Interviewer: An arginine stands out on the strands of this site, a long, positive side chain among small nonpolar neighbours. It belongs to the PTS transporter subunit EIIB from Enterococcus, and the binder is a nanobody.

The target sequence: MDYAKLASDIILAVGKDNLIAAAHCATRLRLVLKDNTKVNQKALDENPNVKGTFKIDGQYQVIIGAGDVNFVYDELIKKLAFQSFQQTT

The starting nanobody: QVQLVESGGGLVQAGDSLRLSCAASGLTSSIVLLGWFRQAPGREREFVASINLRSGKIYGTDSVKGRFAISRDNAKNTMYLQMNSLKPEDTAVYYCAAFDPRRDEGGGFYWGQGTQVTVSS

How do they meet?

Designer: Numbering sequentially along each chain, that arginine is the target's Arg30, which hydrogen-bonds to the binder's CDR3 backbone. In that loop, Phe99 and Phe109 lie against the target's Val32, while the binder's Phe47 and Tyr59 cover target Ile20 and Lys34. Every structure and outcome here is predicted by computation, and none is measured.

Interviewer: Each candidate mutates the incumbent, the best design so far. What about aspartate in place of Ser55, in the binder's CDR2?

Designer: It is superior by the score and becomes the incumbent. Serine only grazes the target's Ser84, and aspartate has no lasting partner. Binder Pro101 gains a backbone hydrogen bond to target Arg30, so the benefit may be indirect.

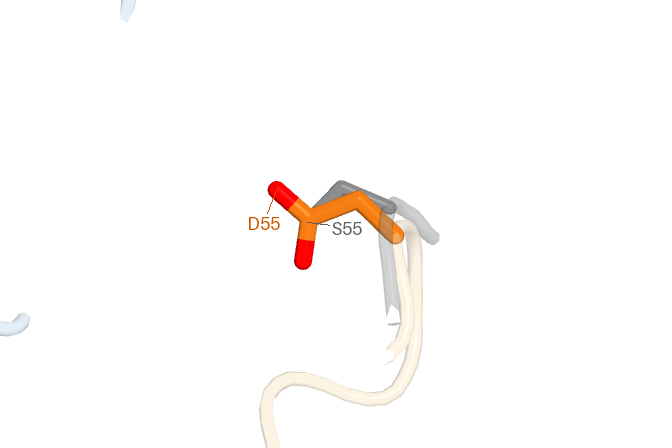
Aspartate in place of Ser55, with the old side chain gray and the new orange; target residues, blue in close-ups, are too distant to appear. Dashes in these pictures mark polar contacts in a single prediction; only those that persist from model to model count as bonds in the text.

Interviewer: And tyrosine in place of Arg102, with arginine in place of Phe109, both in CDR3?

Designer: Far inferior by the score. Arg102 touches target Gln86, and Phe109 rests against target Val32, Asp57 and Gln59, but the candidate cannot be placed reliably. Charge probably suits that valine poorly, though either mutation could be responsible.

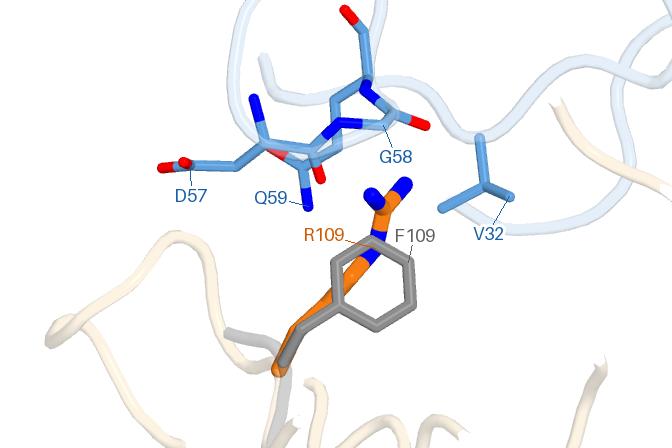
Arginine in place of Phe109, laid onto the earlier pose, with target Val32, Asp57, Gly58 and Gln59.

Interviewer: Threonine in place of Asp104, also in CDR3?

Designer: The score is essentially level, so the incumbent stays. Aspartate's salt bridge to target Arg30 disappears and threonine finds no regular contact, which suggests the bridge is dispensable in this design.

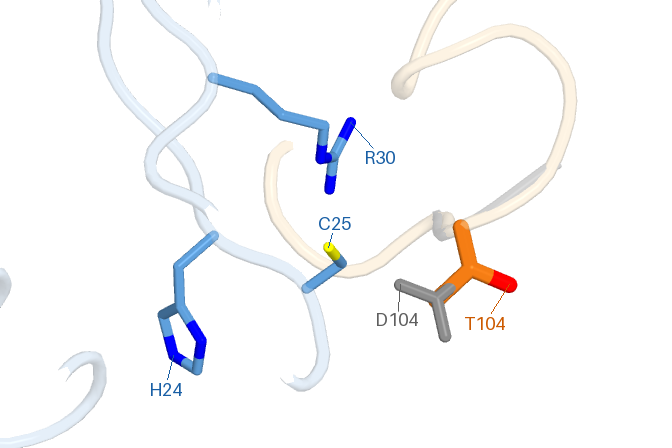
Threonine in place of Asp104, with target His24, Cys25 and Arg30.

Interviewer: What does isoleucine in place of the binder's Val32 do?

Designer: It ties with the incumbent and is not kept. This CDR1 position trades target Phe85 for Ser84, which binder Asn52 now touches too. Shuffling contacts along the target's tail seems to matter little.

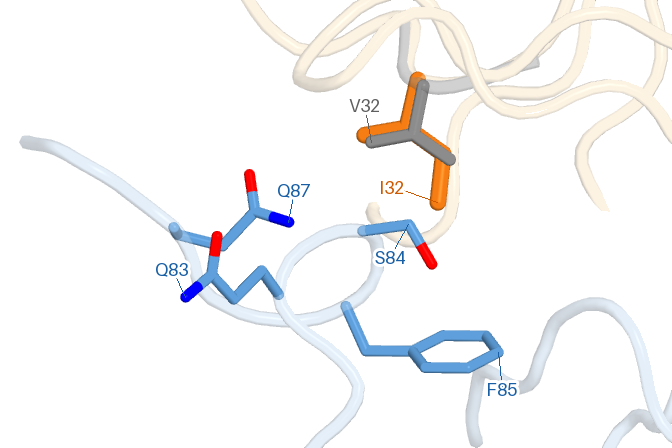
Isoleucine in place of binder Val32, with target Gln83, Ser84, Phe85 and Gln87.

Interviewer: Tyrosine in place of Arg103, in CDR3?

Designer: By the score it is far superior, and it takes over as incumbent. Tyrosine itself holds no stable contact, and the backbone bonds from positions 101 and 103 to target Arg30 vanish. Binder Phe99 trades target Ala22 for Gln59, while binder Trp111 hydrogen-bonds to target Asp57 and leans on Gly58. Removing a positive charge near Arg30 may let the loop settle differently.

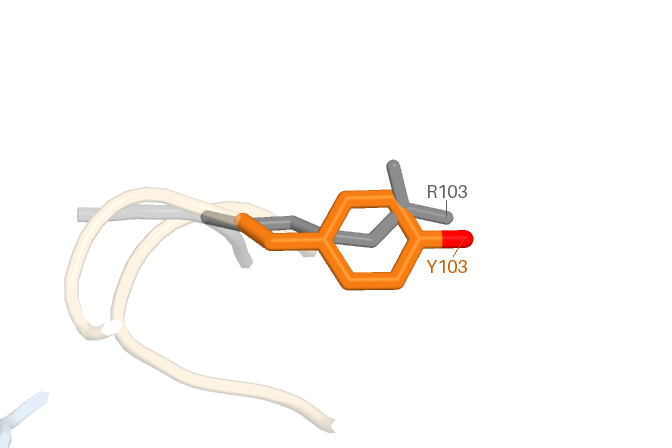
Tyrosine in place of Arg103, with no target residue near enough to draw.

Interviewer: How about tyrosine in place of Arg54, in CDR2, with alanine in place of Phe99?

Designer: That pair is far inferior by the score, with no dependable pose. Arg54 only brushes the target's tail, whereas Phe99 covers target Ala21, Ala23, Val32 and Gln59. Uncovering that largely nonpolar patch is the likelier cause, though the mutations are not separated.

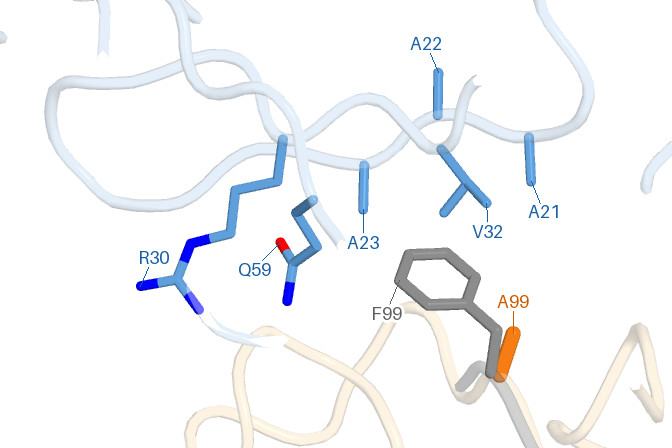
Alanine in place of Phe99, laid onto the earlier pose, with target Ala21, Ala22, Ala23, Arg30, Val32 and Gln59.

Interviewer: Phenylalanine in place of the binder's Leu33, in CDR1, plus glutamate in place of Lys57, in CDR2?

Designer: The score rates it inferior. The ring keeps leucine's contact with target Ile20 and adds target Val32, but binder Phe99 loses Ala23 and Gln59. Position 57 has no steady partner either way. Crowding is plausible, although the charge reversal cannot be excluded.

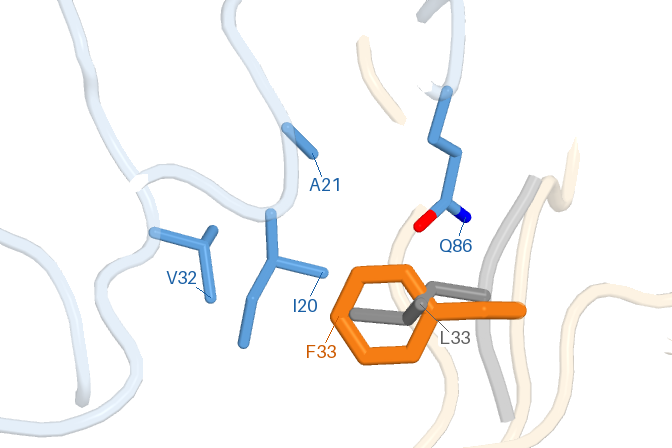
Phenylalanine in place of binder Leu33, with target Ile20, Ala21, Val32 and Gln86.

Interviewer: Threonine in place of Gly107, in CDR3?

Designer: It comes out far inferior by the score. The backbone keeps its bond to target Arg30 and adds one to Gln59, yet binder Asp104 loses its salt bridge, Phe99 leaves Gln59, and Phe109 leaves Gly58. The branched side chain may distort the loop.

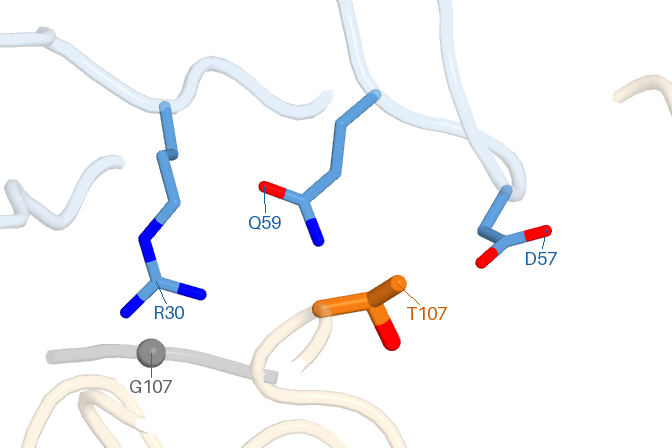
Threonine in place of Gly107, the old binder laid onto the new pose, with target Arg30, Asp57 and Gln59.

Interviewer: Then arginine in place of Gly106, with proline in place of Gly107?

Designer: No real change in the score, so neither is kept. Arginine gives up glycine's backbone bond to target His24 and sits near the like-charged Arg30, and Asp104's bridge goes. Proline keeps the backbone bond to Arg30 and nestles against it and Ala23, perhaps compensating. Glycine is evidently not obligatory here.

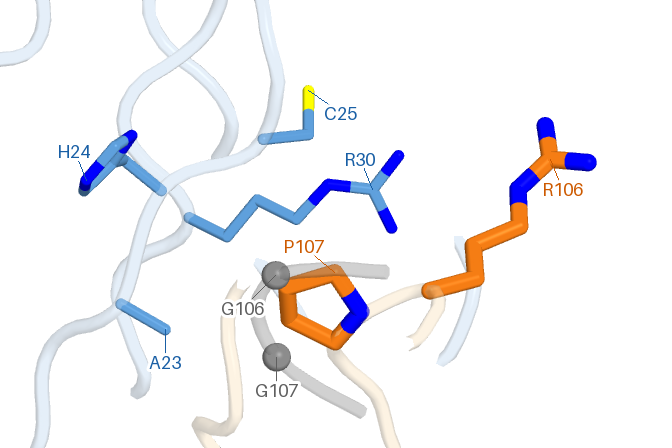
Arginine in place of Gly106 and proline in place of Gly107, with target Ala23, His24, Cys25 and Arg30.

Interviewer: Tyrosine in place of Pro101, with phenylalanine in place of Gly107?

Designer: This candidate is inferior by the score, by a wide margin. Like proline, tyrosine only skims target Ala23, now Gln87 too. Phenylalanine loses the backbone bond to Arg30, and Asp104's bridge breaks. Together the rings seem to add bulk without useful packing.

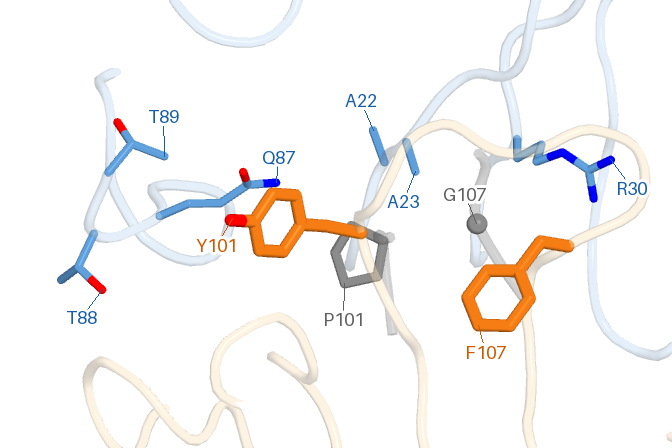
Tyrosine in place of Pro101 and phenylalanine in place of Gly107, with target Ala22, Ala23, Arg30 and tail residues 87 to 89.

Interviewer: What about threonine in place of Asp104 on the present incumbent?

Designer: Here it is far inferior by the score. With Tyr103 alongside, aspartate holds target Arg30 through both a salt bridge and a backbone bond, while threonine merely grazes His24. The pose shifts, and binder Gly107 loses Arg30, Phe99 loses Gln59, and Phe109 loses Gly58. Aspartate appears to anchor this arrangement.

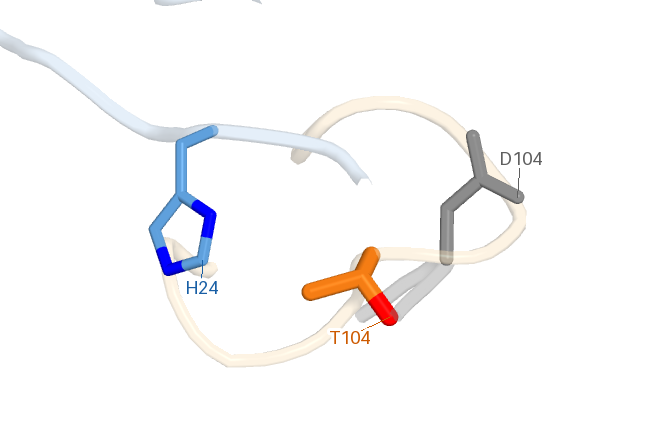
Threonine in place of Asp104, the old binder laid onto the new pose, with target His24.

Interviewer: Tyrosine in place of Phe109?

Designer: The score makes it far inferior, and no trustworthy pose emerges. Phenylalanine fits against target Val32, Gly58 and Gln59. Tyrosine adds only a hydroxyl, so that spot may lack room or a partner for a polar group.

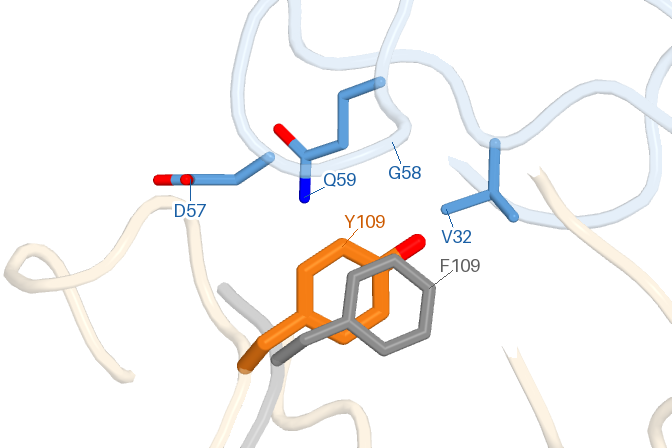
Tyrosine in place of Phe109, with target Val32, Asp57, Gly58 and Gln59.

Interviewer: Arginine in place of Phe99, with serine in place of Gly108?

Designer: Far inferior by the score, with the binder's placement uncertain. Gly108 only brushes target Asp57 and Gln59. Arginine would bring charge onto the nonpolar patch beside target Arg30, a likely penalty, though serine may contribute.

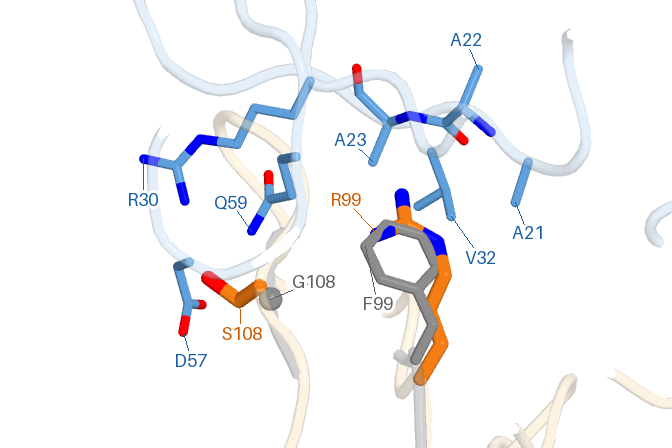
Arginine in place of Phe99 and serine in place of Gly108, laid onto the earlier pose, with target residues including Ala21, Ala23, Arg30, Val32 and Gln59.

Interviewer: And serine in place of Phe99, alone?

Designer: That is also far inferior by the score, and it yields no convincing complex. This isolates position 99: a small polar side chain apparently cannot replace the ring over target Ala21, Ala23 and Val32.

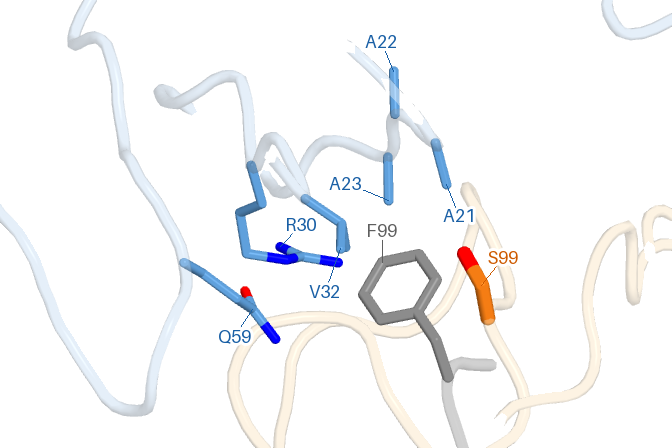
Serine in place of Phe99, with target Ala21, Ala22, Ala23, Arg30, Val32 and Gln59.

Interviewer: Valine in place of Phe99, with threonine in place of Asp104?

Designer: The pair is superior by the score and becomes the incumbent. Valine only lightly touches target Ala21 and Ala23, while threonine gives up Arg30 and settles against His24. The pose shifts toward framework contacts: binder Arg45 meets target Asp57 and bonds backbone to backbone with Gly58, and binder Phe47 trades Lys34 for Val32. Binder Gly107 loses its bond to Arg30, and Asp62 its salt bridge to target Lys38.

Threonine alone does badly on the same incumbent, so valine rescues it, perhaps by making room while staying nonpolar. Valine alone is untested.

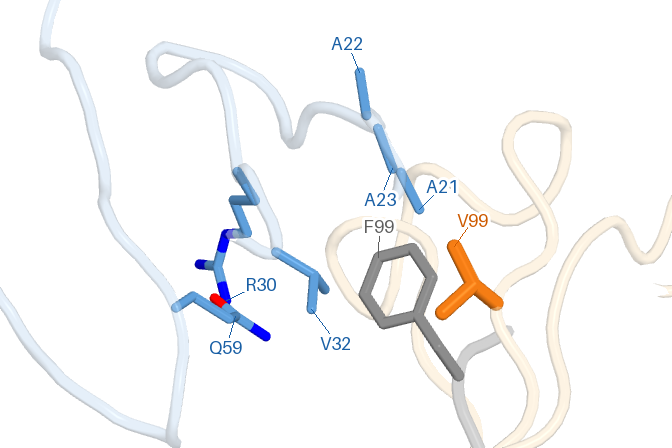
Valine in place of Phe99, with target Ala21, Ala22, Ala23, Arg30, Val32 and Gln59.

Interviewer: Threonine in place of the binder's Val32?

Designer: The score hardly moves, and the incumbent stands. Neither side chain steadily touches the target, although binder Pro101 gains contact with target Tyr73.

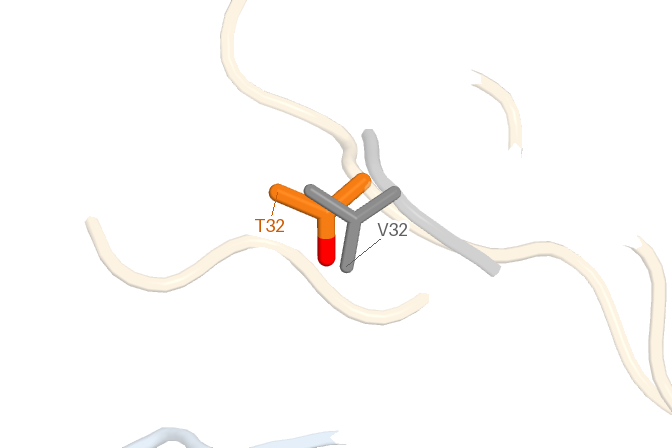
Threonine in place of binder Val32, with no target residue within drawing distance.

Interviewer: Lysine in place of the binder's Leu33?

Designer: By the score, far inferior, with no credible pose. Leucine sits against target Ile20 and Ala21, which offer nothing to offset a charge, so burying lysine there is probably costly.

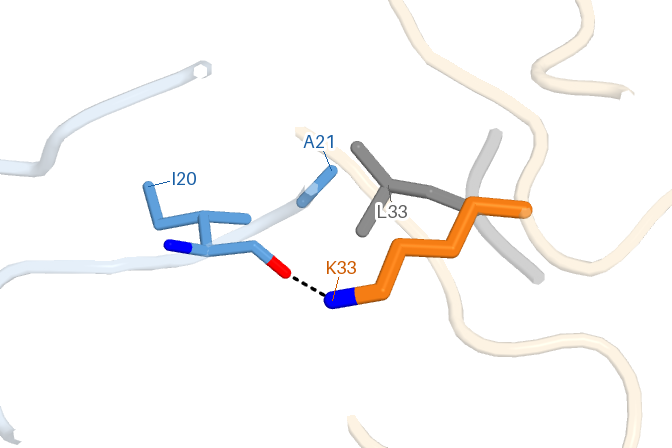
Lysine in place of binder Leu33, with target Ile20 and Ala21.

Interviewer: Threonine in place of binder Val32, now with asparagine in place of Lys57?

Designer: It is about even with the incumbent, which stays. Neither position engages the target before or after, which probably explains the tolerance.

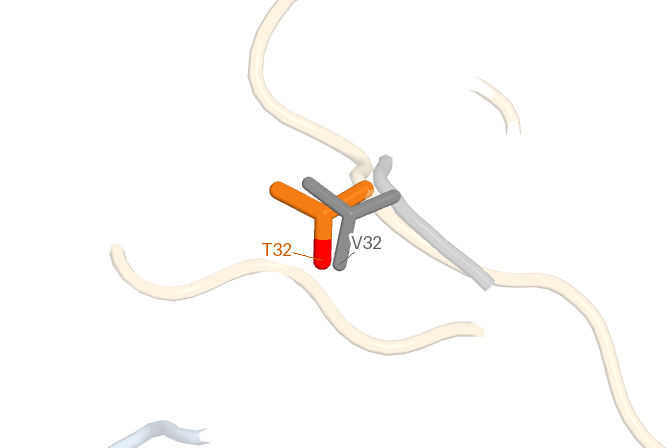
Threonine in place of binder Val32, with no target residue close enough to show.

Interviewer: Arginine in place of binder Leu33, with aspartate in place of Gly107?

Designer: The result is far inferior by the score, and the pose is unresolved. Gly107 now only skirts target Ala23, His24, Cys25 and Arg30. Arginine at the Ile20 and Ala21 patch echoes the lysine result, but aspartate's share is unknown.

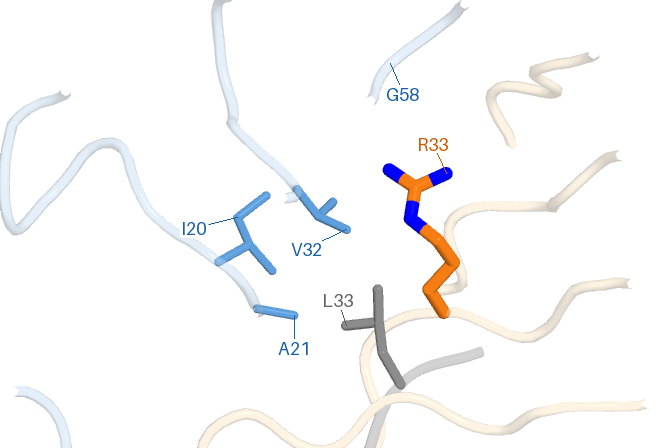
Arginine in place of binder Leu33, with target Ile20, Ala21, Val32 and Gly58.

Interviewer: Which design is best overall?

Designer: The one carrying Asp55, Val99, Tyr103 and Thr104. It is far superior to the start by the score, and its predicted interface is confident.

Its sequence: QVQLVESGGGLVQAGDSLRLSCAASGLTSSIVLLGWFRQAPGREREFVASINLRDGKIYGTDSVKGRFAISRDNAKNTMYLQMNSLKPEDTAVYYCAAVDPRYTEGGGFYWGQGTQVTVSS

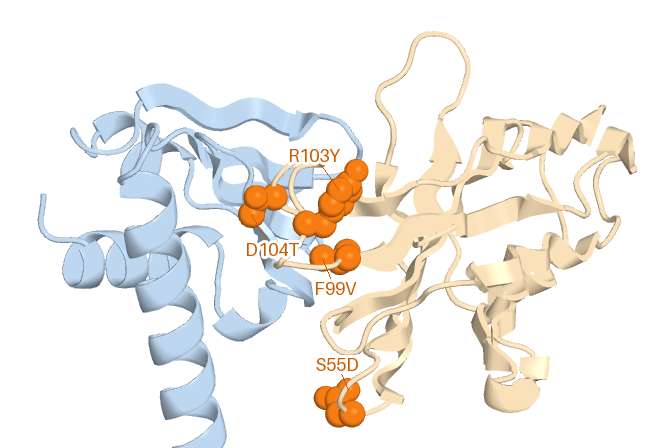
The final complex, target pale blue and binder pale orange, with side chains that differ from the start as orange spheres.

Interviewer: So what does this target want from a binder?

Designer: The predictions favor nonpolar cover for its Ile20, Ala21 and Val32. Binder Leu33, Phe47 and Tyr59 surround Ile20, and Phe109 lies against Val32 and Gln59. The framework's Phe37 and Arg45 hold the target's Asp57–Gly58 loop.

Binder positions 99 and 104 seem to work as a pair: phenylalanine with an aspartate that grips target Arg30 or, better, valine with a threonine against His24. Aspartate at 55 and tyrosine at 103 are favored without steady contacts of their own, while binder position 32 is tolerant.

The predictions disfavor positive charge at 33, tiny or polar side chains at 99, even an added hydroxyl at 109, and threonine at 107. Arg30 is conspicuous, but the best modelled interface needs no salt bridge to it.